# Antibody substitutions against rat alpha-1B-glycoprotein

Our target is the Ig-like V-type domain of rat alpha-1B-glycoprotein.

Target sequence: EPLPPPSAHADPVSWITPGGLPVYIMCRVAMRGVTYLLRKEGVDGTQKPDVQHKGTAGFLIYKPGNYSCSYLTHAGGKPSEPSAIVTIKMSAT

Starting Fv, numbered sequentially along each chain: VH: QVQLVQSGAEVKKPGSSVKVSCKASGGFSGYDYMHWVRQAPGQGLEYLGYITPVYGDTNYNEKFKGRVTITADKSTSTAYMELSSLRSEDTAVYYCAREDNYFGEPGIIYWGQGTMVTVSS VL: DVVMTQSPLSLPVTLGQPASISCRSSQSVLLLPGYSLLYWFQQRPGQSPRRLIYKVSNRASGVPDRFSGSGSGTDFTLKISRVEAEDVGVYYCMQDLYDPPTFGQGTKLEIK

Predicted starting complex, target first:
């Protein structure tokens, strides 16, 4: 039985500006003790969060692309269903 | 549109227990926290704890050391707060308050109407 | 526990004039740059609290734009640009980064 997906969004915005403020993807489910994982389309492997508070994790994003997150519970097993895709773009000046 | 409807006022004797209910219209999701907060007459807000209704995780303010128990019943969309060993200083309005972290807006969004609990000898 | 200190505790204001309420935390409530877990609630007489501001400066839905929040680190401010009669009540700040979440003492806003 698959775990329900987390909710995800870009914060503060969904685009990276060279020299600008950092951009994060924030992932959420109201469940204690999960391990969040971020996947970028076309890239093997996952990124671990940079911060986590309660059921929310933040991932610092350096490159444009399509991202989704999932989580593992303490019980282990298969990861949750992935979140909806969050698209991060590079801003033109 | 979410409404939180709490059970009615209670008058209790010292040493007894009270259990306040909070029904959430629209049910619970895996993104919900139900918080409990109280307010003594003429005073500020004091945090009691929360539950994640779908997953059952609780977190309590240590000041209440095992006197407070928070539960939820998903089938009735109702959260409960029980406070035991009541004292006169527990006289307060008790609020349930809902946080929904789905949309990236952390923190309490909705408050119930409050339940007055009066503890008198 | 993180102590949230509000000032002033009583704030009489003339209708149409600005009001400003300070909230100071005993520890930083910053989770990420631009992401502090600091909230403002309004409690009108005889009513439950209602959310005004989340994450320092984000107005909740239905909150008039005369309300604004600002600050960083440990020092935060709620401003009302032009006070209206409906703004009478008690205003609370709250932090939710450290357990337990804690509230300021409240600031009672009154029309003088």
């Amino acid at each position: 039985e698959p775990l329900p997906p987390p909710s995800a969004h870009a914060d503060p915005v969904s685009w990276i500006t060279p020299g600008g403020l950092p951009v994060y993807i924030m992932c959420r489910v109201a469940m204690r003790g999960v391990t969040y994982l971020l996947r970028k389309e076309g890239v093997d492997g996952t990124q671990k969060p940079d911060v986590q508070h309660k059921g929310t994790a933040g991932f610092l994003i350096y490159k444009p692309g399509n991202y989704s997150c999932s989580y593992l519970t303490h019980a282990g097993g298969k990861p949750s269903e992935p979140s909806a895709i969050v698209t991060i773009k590079m801003s033109a000046t | 549109q979410v409404q939180l409807v709490q059970s009615g006022a209670e008058v209790k004797k010292p040493g007894s227990s009270v259990k306040v209910s909070c029904k959430a219209s629209g049910g619970f999701s895996g993104y919900d926290y139900m918080h409990w907060v109280r307010q003594a007459p003429g005073q500020g807000l004091e945090y009691l704890g929360y539950i994640t209704p779908v997953y059952g995780d609780t977190n309590y303010n240590e000041k209440f050391k095992g006197r407070v128990t928070i539960t939820a019943d998903k089938s009735t969309s109702t959260a409960y707060m029980e406070l035991s060993s009541l004292r006169s200083e527990d006289t307060a309005v008790y609020y349930c308050a809902r946080e929904d972290n789905y949309f990236g807006e952390p923190g309490i969004i909705y408050w119930g109407q409050g339940t007055m609990v009066t503890v008198s000898s | 526990d993180v102590v949230m200190t509000q000032s002033p505790l009583s704030l009489p204001v003339t209708l149409g004039q600005p009001a400003s309420i300070s909230c100071r935390s005993s520890q930083s409530v910053l989770l990420l740059p631009g992401y502090s877990l600091l909230y403002w609630f309004q409690q009108r007489p005889g009513q439950s609290p209602r959310r005004l501001i989340y994450k320092v400066s984000n107005r909740a839905s239905g909150v008039p734009d005369r309300f604004s929040g600002s600050g960083s680190g440990t020092d935060f401010t709620l401003k009302i640009s032009r006070v209206e009669a409906e703004d009478v009540g008690v205003y609370y700040c709250m932090q939710d980064l450290y357990d337990p979440p804690t509230f300021g003492q409240g600031t009672k806003l009154e029309i003088k």

Every structure and every effect on binding here comes from computation, not experiment.

## VL D96N

We begin in CDR-L3, where VL D96 forms a salt bridge with target K54 and a backbone hydrogen bond to target H53. Asparagine is strongly disfavored by the calculation. No reliable complex emerges, and since the side chains are similar in shape, the lost charge is the likely cause.

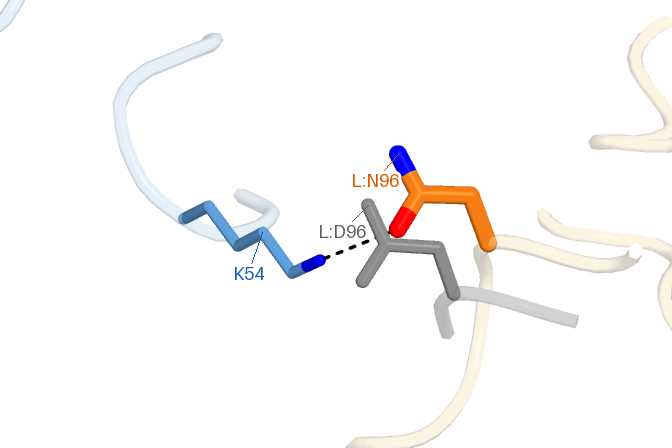
VL D96N beside target K54, with the old side chain gray, the new one orange and the target blue. The close-ups each come from a single predicted structure, whose polar contacts are dashed; the text counts only contacts that most of the models share.

## VL Y35I

In CDR-L1, isoleucine replaces VL Y35, which rests against target D11 and M26. This mutant underperforms badly in silico, with no dependable placement on the target. A short, branched side chain probably cannot cover the same surface as the ring.

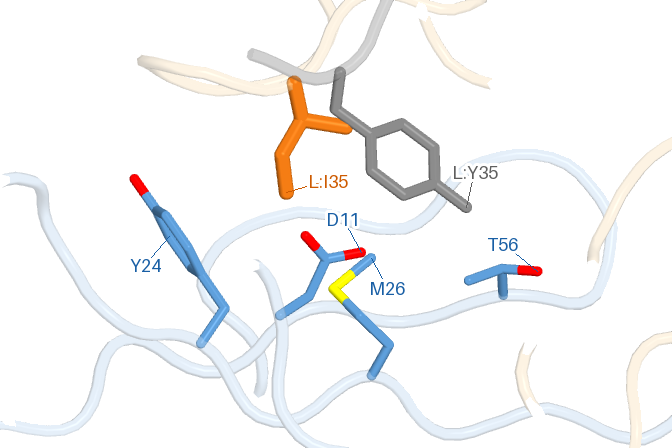
VL Y35I with target D11, Y24, M26 and T56.

## VH Y102D

Now take VH Y102 in CDR-H3, which lies against target S7 and hydrogen-bonds through its backbone to target S7 and R28. With aspartate here, the antibody is far less likely to bind, by the model. Its contacts are uncertain, but a small, charged group may be a poor replacement for aromatic packing.

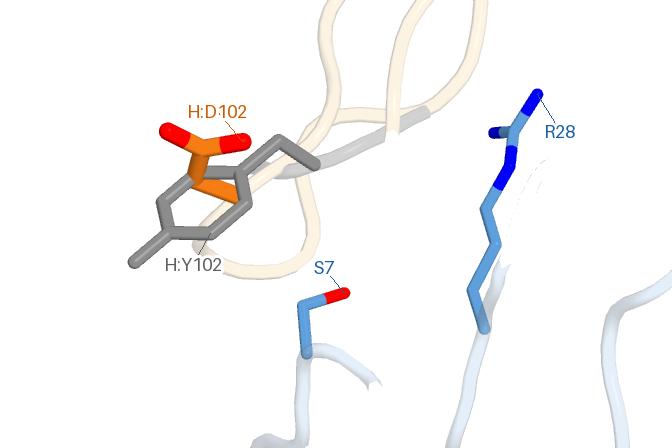
VH Y102D with target S7 and R28.

## VH Y55F

VH Y55, in CDR-H2, covers target V29, A30 and M31. Removing its hydroxyl is predicted to stabilize the complex greatly. Phenylalanine keeps those contacts and adds target P4, suggesting that this nonpolar patch prefers a nonpolar ring. This mutant becomes the parent sequence, the one we build on and compare against.

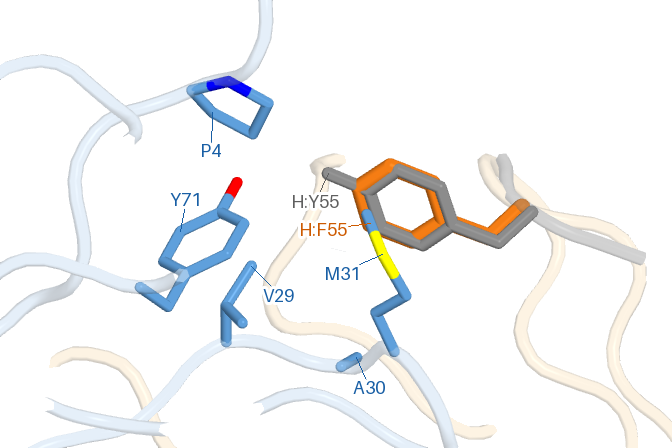
VH Y55F with target P4, V29, A30 and M31.

## VH D57W

Nearby, VH D57 leans on target R32 and hydrogen-bonds to its backbone. Tryptophan underperforms the parent sequence in silico. It touches target M31 and R32 but loses the hydrogen bond, which the extra packing apparently fails to repay.

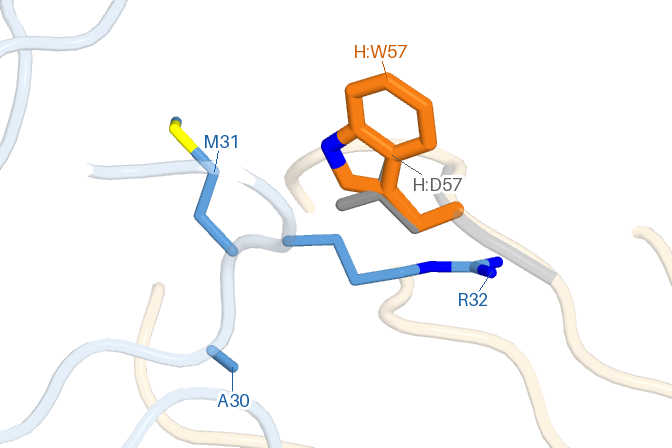
VH D57W with target A30, M31 and R32.

## VH G30A

In CDR-H1, VH G30 shares a backbone-to-backbone hydrogen bond with target A30. The calculation favors alanine here. The bond survives, and the residue now meets target P4, plausibly because its methyl group fills a small gap. VH G30A joins the parent sequence.

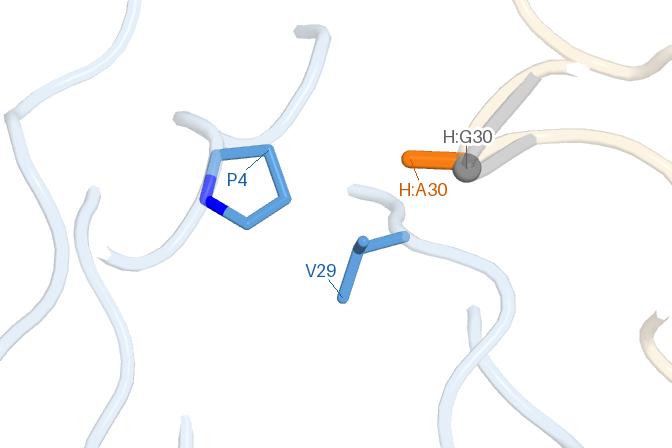
VH G30A with target P4 and V29.

## VH E99Y and VL P33I/L97S

Here VH E99 gives up a charge that pairs with target K54. VL P33 touches target P22 and Y24, while VL L97 meets target H53 through packing and a backbone hydrogen bond. Together, the substitutions are predicted to destabilize the complex severely, leaving no trustworthy arrangement. The missing salt bridge may matter, but we cannot separate the effects.

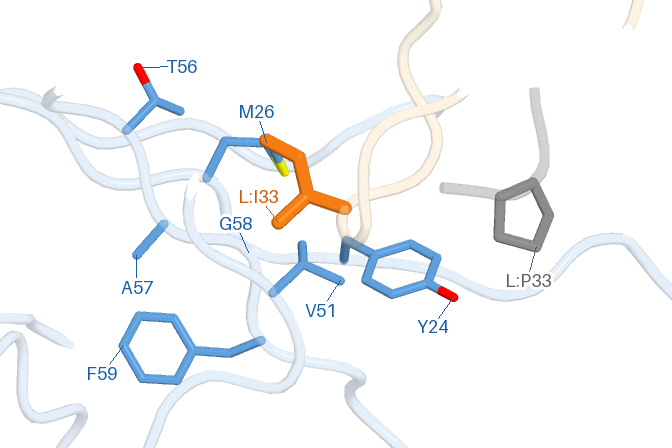
VL P33I, overlaid on the parent sequence's pose, with target Y24, M26 and V51.

## VH Y33F

VH Y33, in CDR-H1, contacts target A30 and K54 and hydrogen-bonds to the backbone of target G55. By the model, the phenylalanine mutant is less likely to bind. The ring retains only target A30; VH Y50 and E99 also lose target K54, and VH N101 loses its bond to target T56. The hydroxyl may hold this polar network in place.

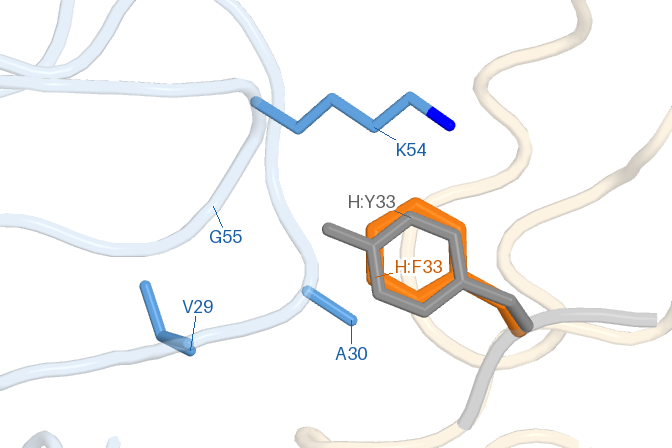
VH Y33F with target A30, K54 and G55.

## VH Y102W

We return to VH Y102, against target S7 and R28, this time with tryptophan. The substitution is disfavored by the calculation. Local contacts persist, so they offer little explanation, although elsewhere VL P33 loses target Y24.

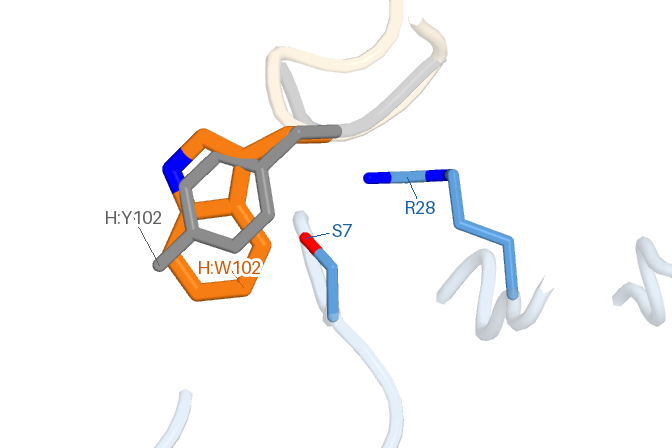
VH Y102W with target S7 and R28.

## VH D32G/N101G and VL L32V

These substitutions all trim side chains. VH D32 only grazes target A30, VH N101 hydrogen-bonds to target R28 and T56, and VL L32 covers target Y24, M26 and V51. In silico, the mutant underperforms by a wide margin.

VH G32 stays peripheral, VH G101 merely brushes target S7 and R28, and VL V32 loses target M26. VH E99 gains a salt bridge to target R28, but VH Y102 loses its backbone bonds and VH Y33 leaves target K54. A looser CDR-H3 is one possible reason, though no substitution is tested alone.

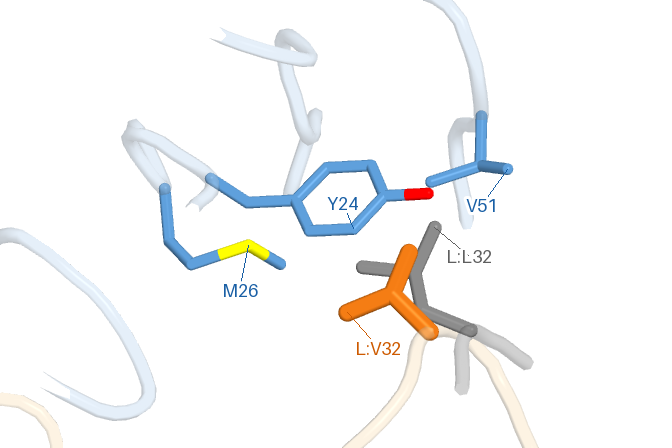
VL L32V with target Y24, M26 and V51.

## VH A30K

Next, lysine replaces VH A30, which touches target P4 and bonds to the backbone of target A30. The calculation strongly disfavors it. Both contacts remain, but VH F55 loses target P4, and VL P33 loses target P22 and Y24. Perhaps the long, charged side chain crowds this corner and shifts the antibody.

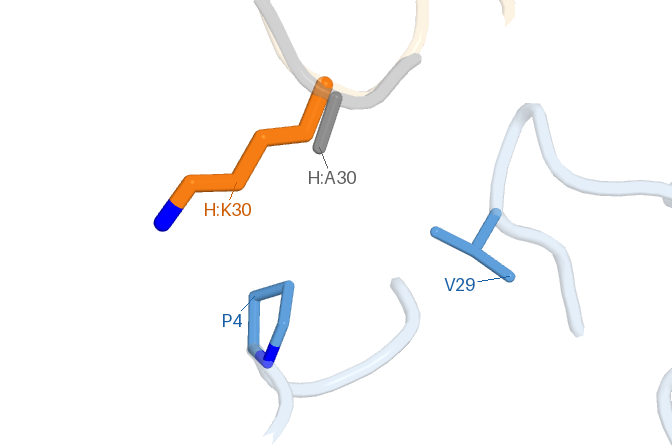
VH A30K with target P4 and V29.

## VL L37N

In CDR-L1, VL L37 sits against target H53. Asparagine is predicted to destabilize the complex. It hardly reaches that histidine, and the salt bridge from VL D96 to target K54 disappears. Leucine's nonpolar bulk may help seat both target residues.

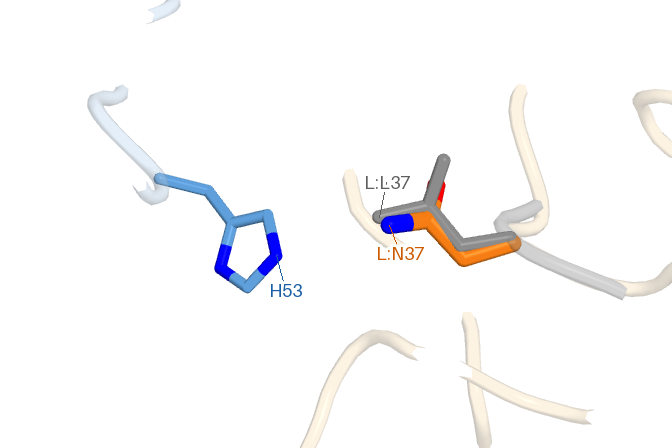
VL L37N with target H53.

## VH Y33F/F55Y/D57E

In the parent sequence, VH Y33 and D57 bond to the backbones of target G55 and R32, respectively, and VH F55 reaches target P4. The combined mutant is much less likely to bind, by the model.

VH F33 loses its hydrogen bond, VH Y55 loses target P4, and VH N101 loses target T56. VH E57 keeps its bond and adds target M31, while VH Y50 gains a bond to target R32. The earlier single substitutions point toward the aromatic changes as causes, leaving glutamate's effect unknown.

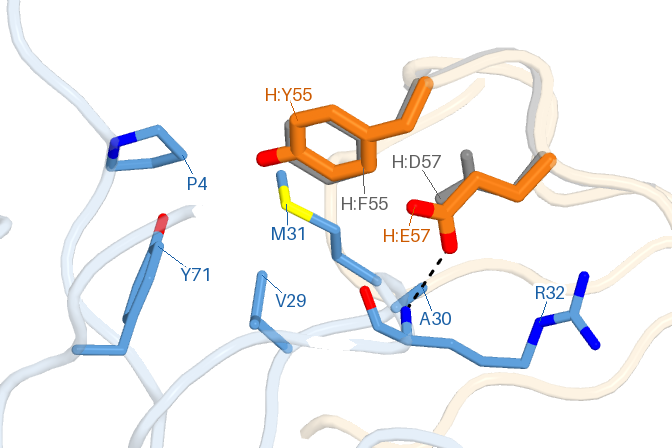
VH F55Y/D57E with target P4, V29, A30, M31 and R32.

## VH D57Q and VL L32R/L97R

Again we change VH D57, bonded to the backbone of target R32. With it go VL L32, on target Y24, M26 and V51, and VL L97, on target H53. This mutant outperforms the parent sequence in silico, and all three substitutions carry forward.

VH Q57 keeps the bond and adds target M31. VL R32 trades target M26 for a salt bridge with target D11, while VL R97 retains only its backbone bond to target H53. VH Y50 and VL P33 lose some packing. Better charge matching may outweigh those losses, but the credit belongs to the combination.

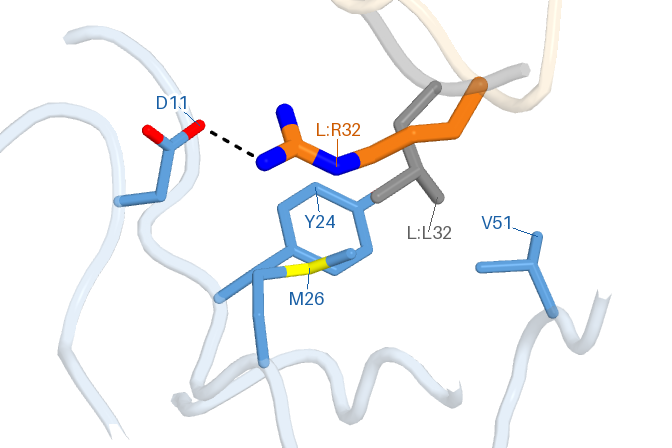
VL L32R with target D11, Y24, M26 and V51.

## VL L31F

VL L31, in CDR-L1, touches target V51 and H53. Phenylalanine performs about equally in silico, so the parent sequence keeps leucine. The ring additionally reaches target M26, Q52 and T56, a reminder that wider contact need not improve a prediction.

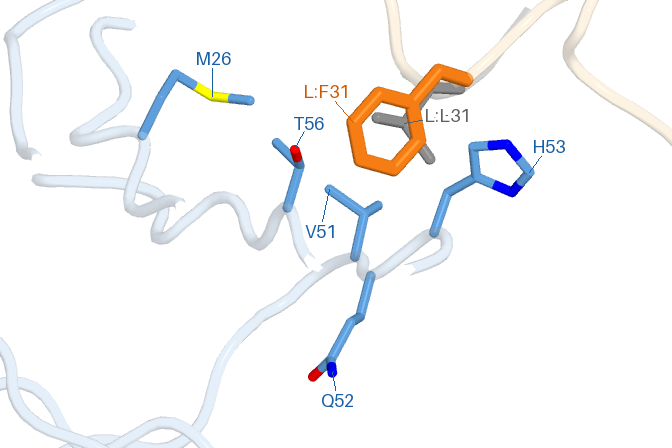
VL L31F with target M26, V51, Q52, H53 and T56.

## VH A30R/T52Q and VL Y35A

VH A30 contacts target P4 and A30, VH T52 rests on target A30, and VL Y35 covers target D11 and M26. Replacing them together is heavily disfavored by the calculation, and no credible binding geometry results. This echoes VH A30K and VL Y35I, though the individual effects remain unresolved.

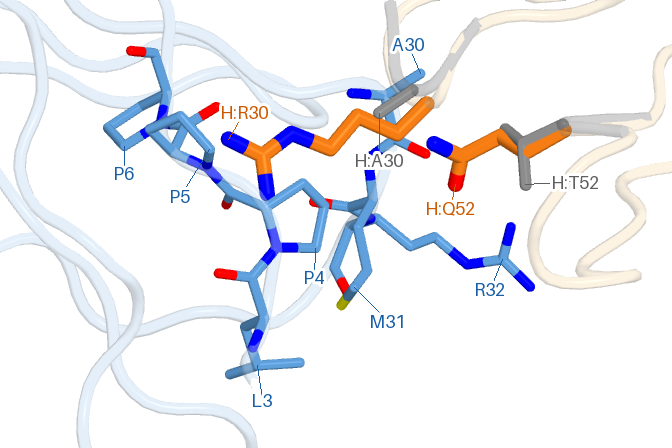
VH A30R/T52Q, overlaid on the parent sequence's pose, with target P4, A30, M31 and R32.

## What this target wants

The best design carries VH G30A/Y55F/D57Q and VL L32R/L97R. It far outperforms the starting antibody in silico, and its interface is confidently predicted.

Final sequence: VH: QVQLVQSGAEVKKPGSSVKVSCKASGGFSAYDYMHWVRQAPGQGLEYLGYITPVFGQTNYNEKFKGRVTITADKSTSTAYMELSSLRSEDTAVYYCAREDNYFGEPGIIYWGQGTMVTVSS VL: DVVMTQSPLSLPVTLGQPASISCRSSQSVLLRPGYSLLYWFQQRPGQSPRRLIYKVSNRASGVPDRFSGSGSGTDFTLKISRVEAEDVGVYYCMQDRYDPPTFGQGTKLEIK

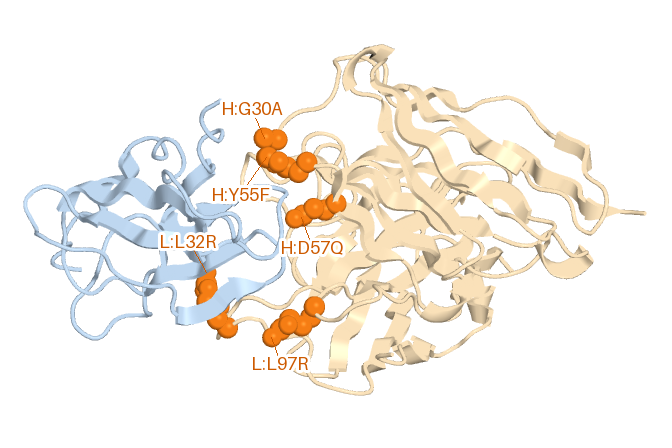
The whole final complex, with the target pale blue, the binder pale orange and the substituted side chains as orange spheres.

Around target P4 and V29 to M31, the predictions favor nonpolar packing: a small alanine at VH 30 and phenylalanine at VH 55. Tyrosine is preferred at VH 33, where its hydroxyl can reach the target backbone, and also at VH 102 and VL 35.

The favored models meet target K54 with acidic VL D96 and VH E99, support target H53 with VL L37, and hold target R28 through the backbones of VH N101 and Y102. They also offer target D11 the basic VL K55 and R32, and keep a polar side chain at VH 57 for the backbone of target R32. VH Q57 and the two new VL arginines are supported only as a set.

The predictions argue against long, basic residues at VH 30, neutralizing VL D96, shrinking VL Y35, or placing tryptophan at VH 57 or 102. Overall, they favor a closer fit that preserves the existing hydrogen bonds and salt bridges.